# Designing a minibinder against a CooT family nickel-binding protein

The target was a bacterial CooT family nickel-binding protein.

Target sequence: MCLANIYQSGRAGKPLVKSVAYLRINGNRIVAENLTGETEVMQAKINEIDFMNSDVFVDELAPESSKYGIEERK

Starting minibinder: PPPETGSITAKAPEKSDKYKIVVEDEDGNISDVKIVKSGERATITFAAKKETFFRIIVTDEDGNTKEMPFIFEPKNQ

Every structure described here, and every gain, loss or tie in binding, was a computational estimate rather than a measurement.

## The binder's first and sixth strands and their neighbours

The first variant, P13L with E73P, appeared highly detrimental to predicted binding. In a binder loop, P13 had rested against target F51 and M52, whereas leucine touched D50 instead. On the sixth strand, E73 had formed a salt bridge with target R24 and hydrogen bonds to N26 and the I25 backbone. Proline, which has no backbone NH to donate, kept only a contact with R24. Binder K11 also lost its backbone bond to target F51, so either swap could have been costly.

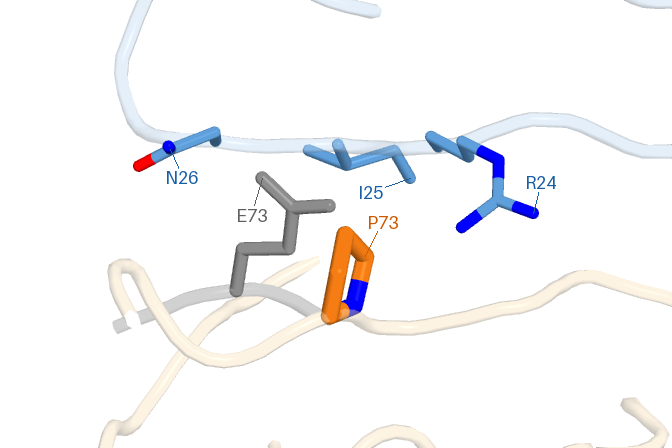
E73P beside target R24, I25 and N26, with the old side chain gray, the new one orange and the target's residues blue. Here and below, any dashes link polar atoms that lie close in one sampled model; the text goes by what most predictions agree on, which may be fewer bonds.

K11I with E73S was likely a wash for predicted binding, so the starting design remained the baseline. On the first strand, isoleucine kept the lysine's contacts with target E48 and D50 and its backbone bonds to I49 and F51. Serine gave up the salt bridge to target R24 but preserved the backbone bond to I25. This suggested that strand pairing mattered more than either charge.

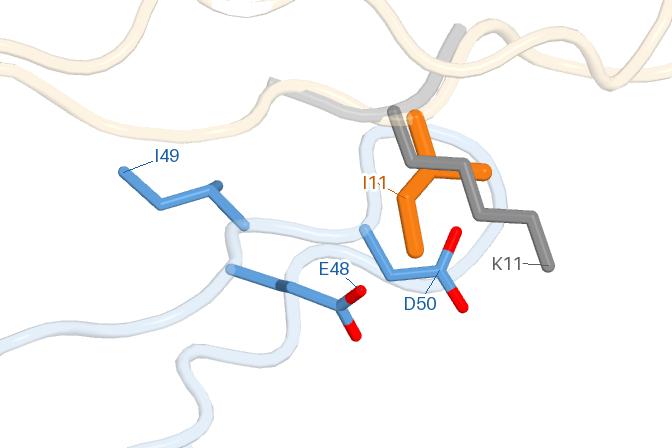
K11I near target E48, I49 and D50.

Against the baseline, R41S with I56Y was predicted to lose heavily, and the complex could not be modelled reliably. Binder R41, on the fourth strand, had made a salt bridge with target E48, while I56, on the fifth, had leaned on target F51. The missing charge, crowding by tyrosine, or both may have been responsible.

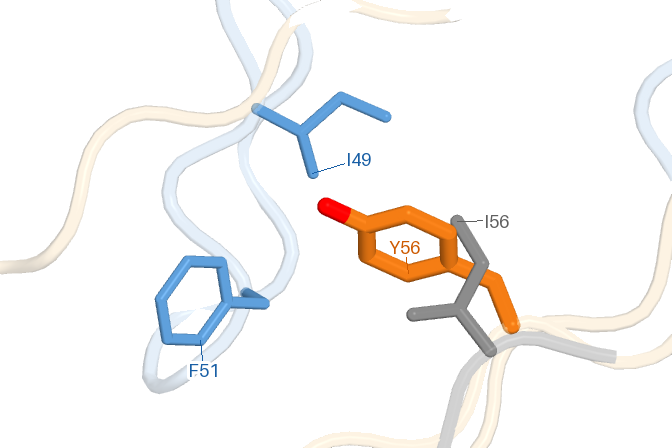
I56Y near target I49 and F51.

As a result of V33E with E73I, predicted affinity increased, and this variant became the baseline. Binder position 33, on the third strand, had no lasting target contact before or after. I73 gave up the salt bridge but still lay against target R24 and N26 and kept the backbone bond to I25. Isoleucine favors strands and can cover the nonpolar stem of an arginine, a plausible benefit, although an indirect contribution from V33E could not be excluded.

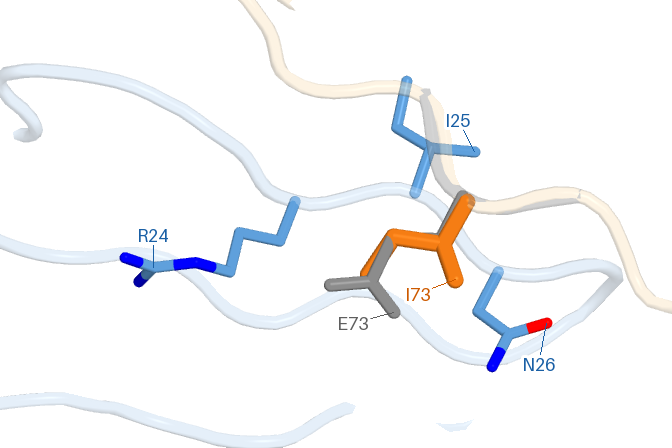
E73I beside target R24, I25 and N26.

## Around target F51 and R24

I56L with K75Q appeared beneficial to computed binding, and both swaps were carried forward. Leucine kept the contact with target F51, using a differently branched side chain of the same size. In the binder's terminal loop, K75 had only grazed target N26 and G27, whereas glutamine settled against G27. Binder M68 also gained a contact with target L23. A closer fit may have helped, but the credit could not be divided.

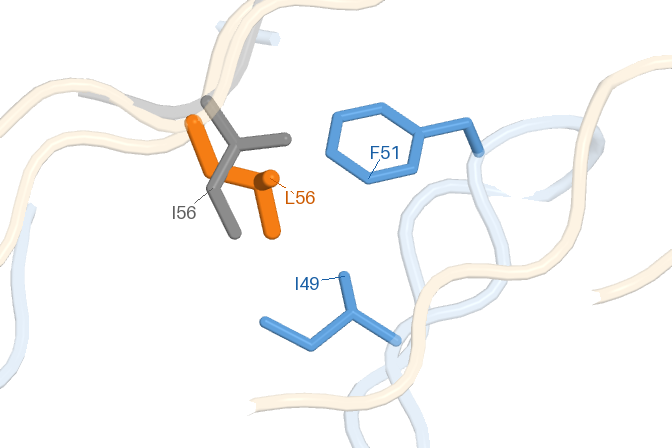
I56L near target I49 and F51.

E51N was likely an improvement in predicted binding and joined the baseline. This binder loop residue had formed a salt bridge with target R24, and asparagine made no persistent target contact at all. The contacts did not explain the gain, but they showed that a modelled salt bridge need not be worth keeping.

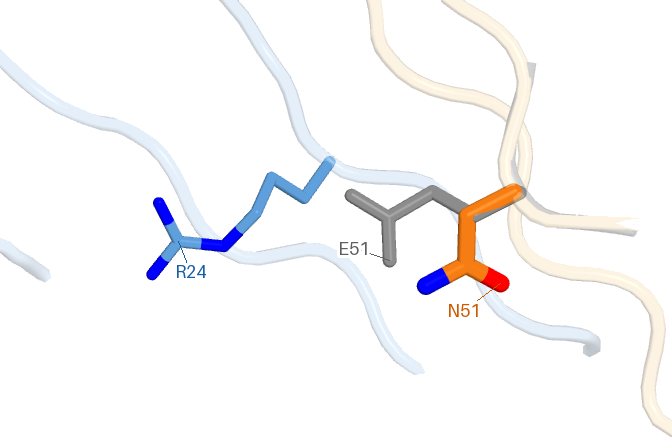
Binder swap E51N near target R24.

Against the baseline, V58E lost badly on computed binding and left no trustworthy pose. Valine, on the binder's fifth strand, had been one of the side chains surrounding target F51. Glutamate probably put a charge where water would be excluded, a large cost with only an aromatic ring for a partner.

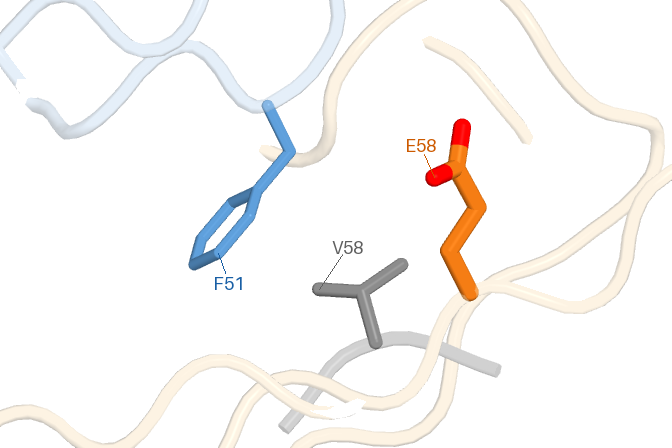
V58E laid onto the earlier design's pose, beside target F51.

## The paired strands and the side chains along them

With K11M and F70V together, predicted affinity fell steeply, and the binder's placement became uncertain. K11 had bonded through its backbone to target I49 and F51, while F70, on the sixth strand, had covered target L23 and I25. Since isoleucine had been tolerated at position 11 in an earlier pair, shrinking F70 was the stronger suspect, though it was never tested alone.

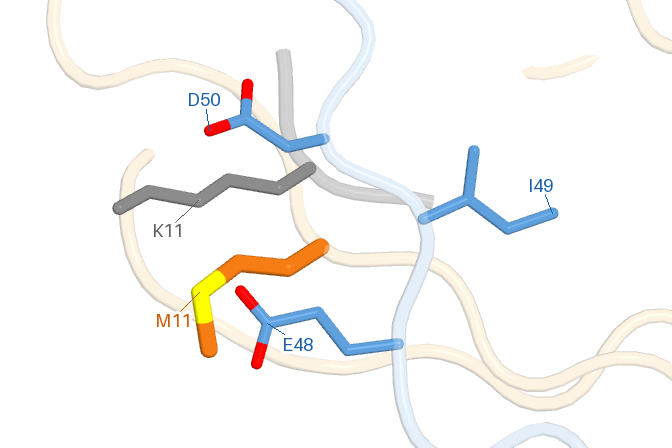
K11M near target E48, I49 and D50.

I8Y appeared severely detrimental to modelled binding. On the binder's first strand, isoleucine had touched target I49, and tyrosine reached I25 and I46 as well. Elsewhere, however, binder K11 lost its backbone bond to target F51, K66 lost its packing against that ring, and M68 lost touch with target L23. The larger side chain seemed to wedge the partners out of alignment, so extra local contact did not mean a better interface.

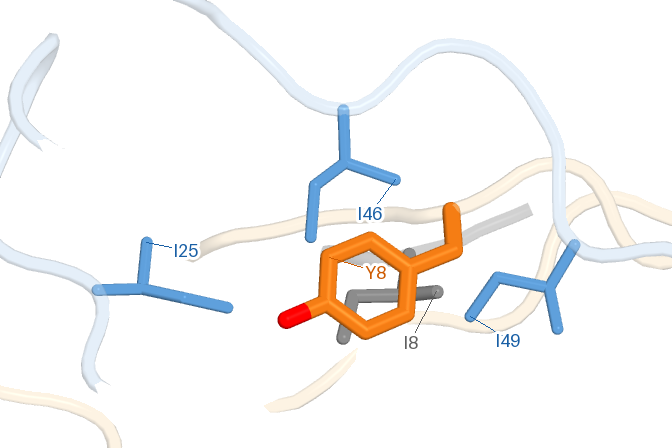
I8Y among target I25, I46 and I49.

T9S with I73Y likely made no difference to predicted binding, and the baseline stood. Serine lost the threonine's contact with target E48 but kept the backbone bond to I49. Tyrosine retained the contacts of I73 and added packing against target I25, while binder Q75 gained a hydrogen bond to target N26. Either both positions were tolerant or small effects cancelled.

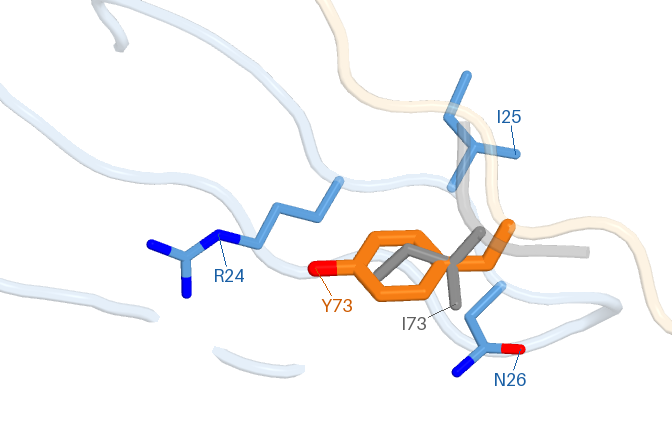
I73Y beside target R24, I25 and N26.

Against the baseline, K15R with P69I was expected to bind less well. The loop residue at binder position 15 touched target M52 as either lysine or arginine. On the sixth strand, P69 had rested on target Y22 and made a backbone bond to L23. Isoleucine kept the first contact but lost the second, and binder M68 also slipped off target L23. Proline may have held this stretch in a shape suited to pairing, although K15R could have contributed to the loss.

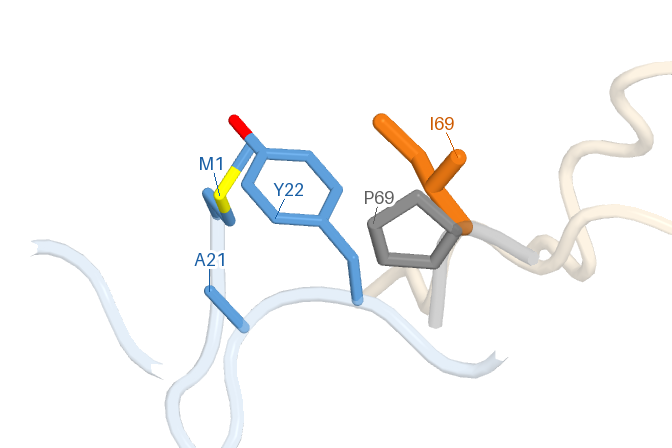
P69I near target M1, A21 and Y22.

As a result of I8Y with I71T, computed affinity dropped sharply. Y8 again reached target I25 and I46 in addition to I49. The smaller, more polar T71 kept the backbone bonds to target L23 and I25 but no longer touched Y22, and binder P69 lost its hold on target Y22 and L23. Because I8Y alone had already done great harm, little could be concluded about I71T.

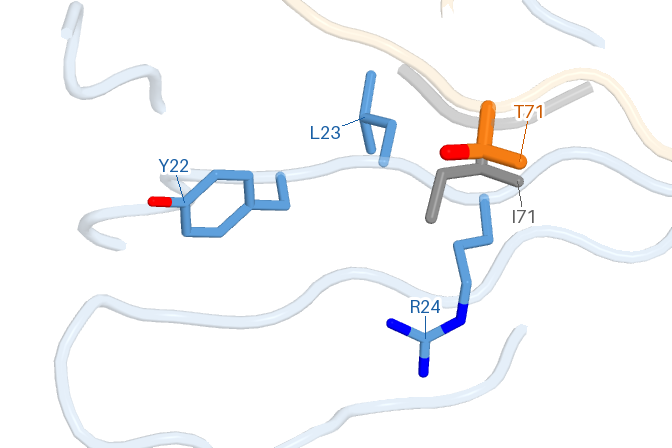
I71T beside target Y22, L23 and R24.

## The binder's fifth and sixth strands

V58W with E67F appeared to be very damaging to predicted binding, with no dependable arrangement of the complex. Binder V58 had sat against target F51, which E67 had only brushed. Tryptophan was probably too large for the valine's place, but the second new aromatic side chain may also have played a part.

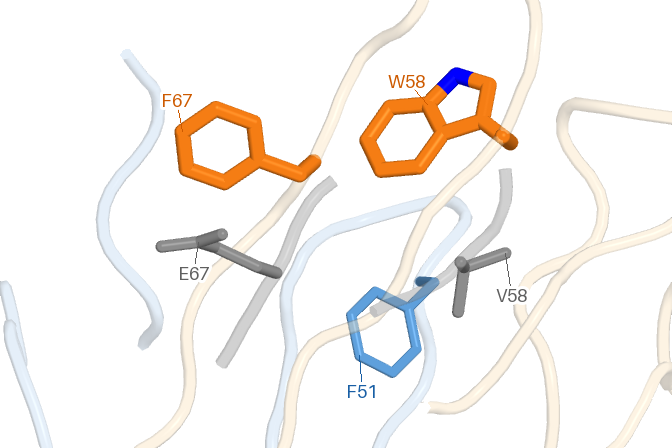
V58W and E67F laid onto the earlier design's pose, near target F51.

K66R with I73R was likely a major setback for modelled binding. Binder K66 had lain against target F51 and hydrogen-bonded to its backbone. Arginine kept both interactions, added bonds to target M52 and S54, and touched M1. At position 73, arginine kept the backbone bond to target I25 but lost contact with R24, perhaps because the positive charges repelled each other.

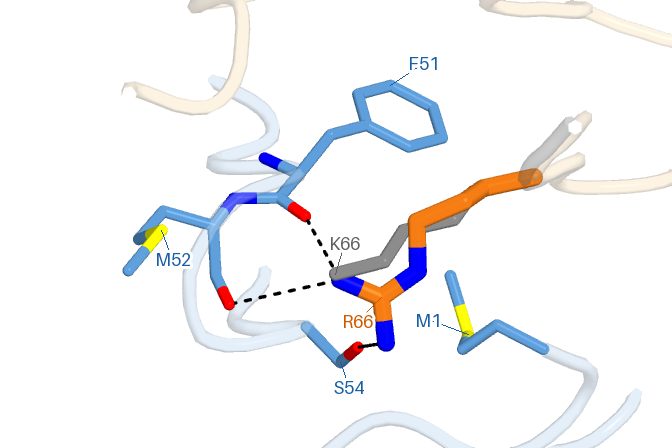
K66R among target M1, F51, M52 and S54.

Against the baseline, M68D was predicted to lose by a wide margin, and no convincing pose emerged. Binder M68 had reached into a hydrophobic patch formed by target L23, I49 and F51. Aspartate, short and charged, could presumably neither fill that space nor tolerate burial there.

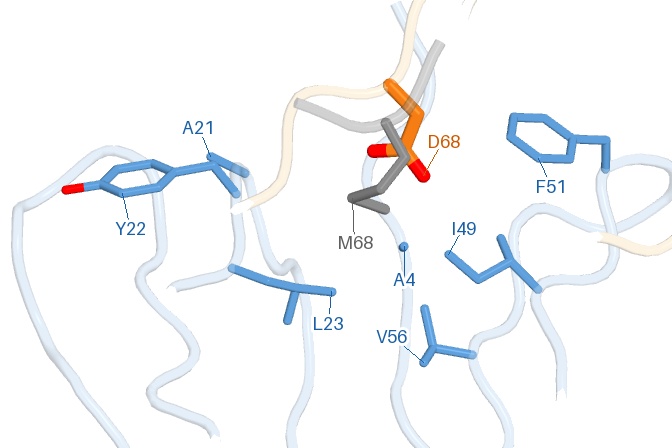
M68D laid onto the earlier design's pose, with target A4, A21, Y22, L23, I49, F51 and V56.

After I73M, predicted affinity held, and isoleucine stayed in the baseline. Methionine preserved the contacts with target R24 and N26 and the backbone bond to I25, and it also packed against I25. The position seemed to accept uncharged, largely nonpolar side chains of different shapes.

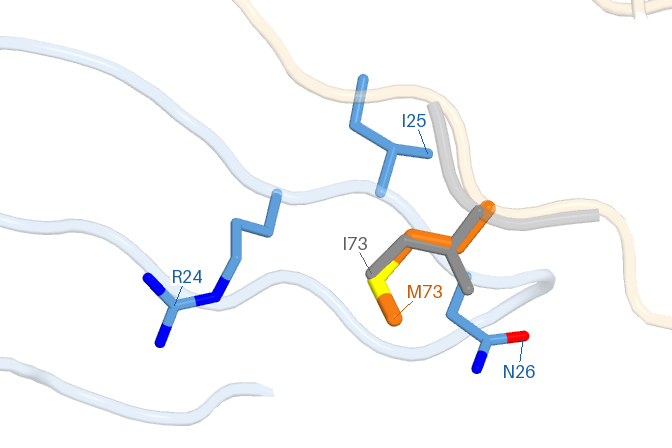
I73M beside target R24, I25 and N26.

K66R on its own appeared inconsequential for computed binding and was not kept. Arginine reproduced the lysine's interactions with target F51 and added a hydrogen bond to the M52 backbone, without evident benefit. This tie pointed to I73R, alone or in combination, as the source of the earlier large loss with K66R.

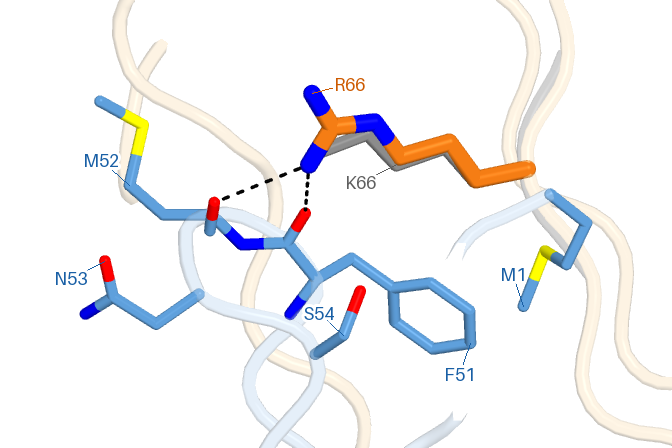
K66R near target M1, F51, M52, N53 and S54.

E14N with M68I was likely a setback for predicted binding. In the binder loop, asparagine made fuller contact with target M52 than glutamate had. I68 still touched target I49 and F51 but no longer reached L23, and binder P69 lost its backbone bond to that same residue. The site may have needed methionine's length and flexibility as well as its hydrophobicity, though the swaps were not separated.

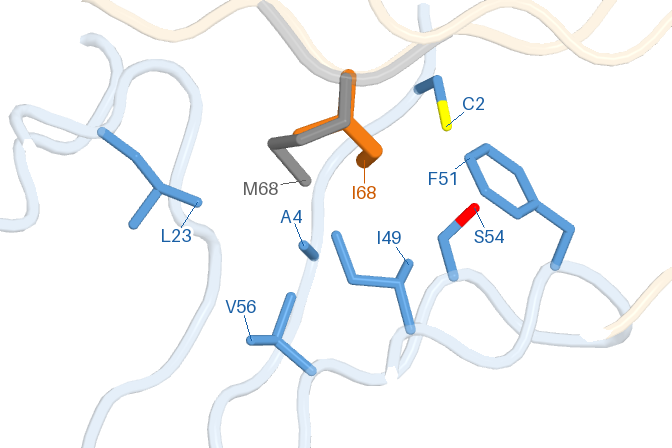
M68I among target C2, A4, L23, I49, F51, S54 and V56.

Against the baseline, K66A with Q75A lost on predicted binding. A66 still touched target F51 but had no side-chain donor for the bond to its backbone, and binder M68 lost contact with the ring. A75 left target G27 and only skimmed N26. Either truncation could have loosened its end of the interface.

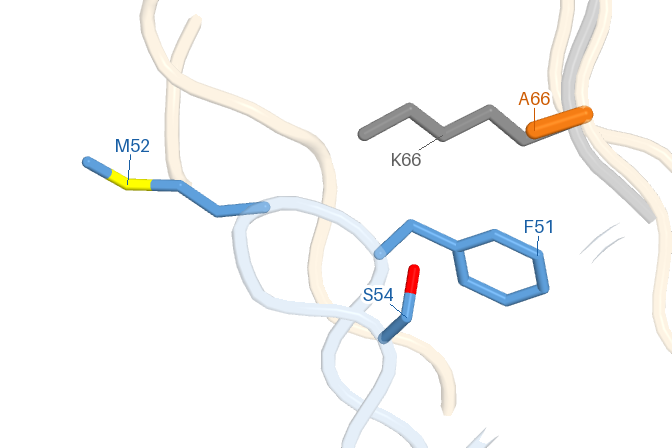
K66A near target F51, M52 and S54.

## The interface as a whole

The best design carried V33E, E51N, I56L, E73I and K75Q. It was predicted to bind far better than the starting design, and its interface was modelled with confidence.

Final minibinder: PPPETGSITAKAPEKSDKYKIVVEDEDGNISDEKIVKSGERATITFAAKKNTFFRLIVTDEDGNTKEMPFIFIPQNQ

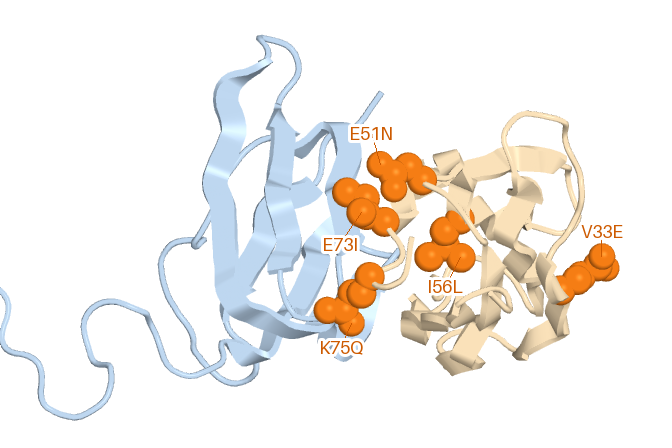
The final complex, with the target pale blue, the binder pale orange and the side chains that differ from the start shown as orange spheres.

The predictions favored a binder that paired with two target strands. Binder T9 and K11 bonded to the backbone of target I49 and F51, while binder P69, I71 and I73 bonded to that of L23 and I25. Variants that broke these bonds fared worse, including those that put proline at 73 or removed it from 69.

They also favored closely fitted nonpolar side chains. Target F51 was surrounded by binder A10, P13, L56, V58 and M68, with lysine or arginine at 66 bonding to its backbone. Target L23, I25 and I49 seemed best served by a modest aliphatic residue at binder position 8, methionine at 68 and probably a large ring at 70. Beside target R24, binder position 73 accepted isoleucine, methionine or tyrosine, and salt bridges to that arginine were dispensable. The bridge from binder R41 to target E48 remained, but its value was never isolated.

The clearest things to avoid, by these estimates, were acidic residues at binder positions 58 and 68 and tyrosine at 8. Paired swaps also argued, less firmly, against bulky aromatics at 56 and 58 and a positive charge at 73.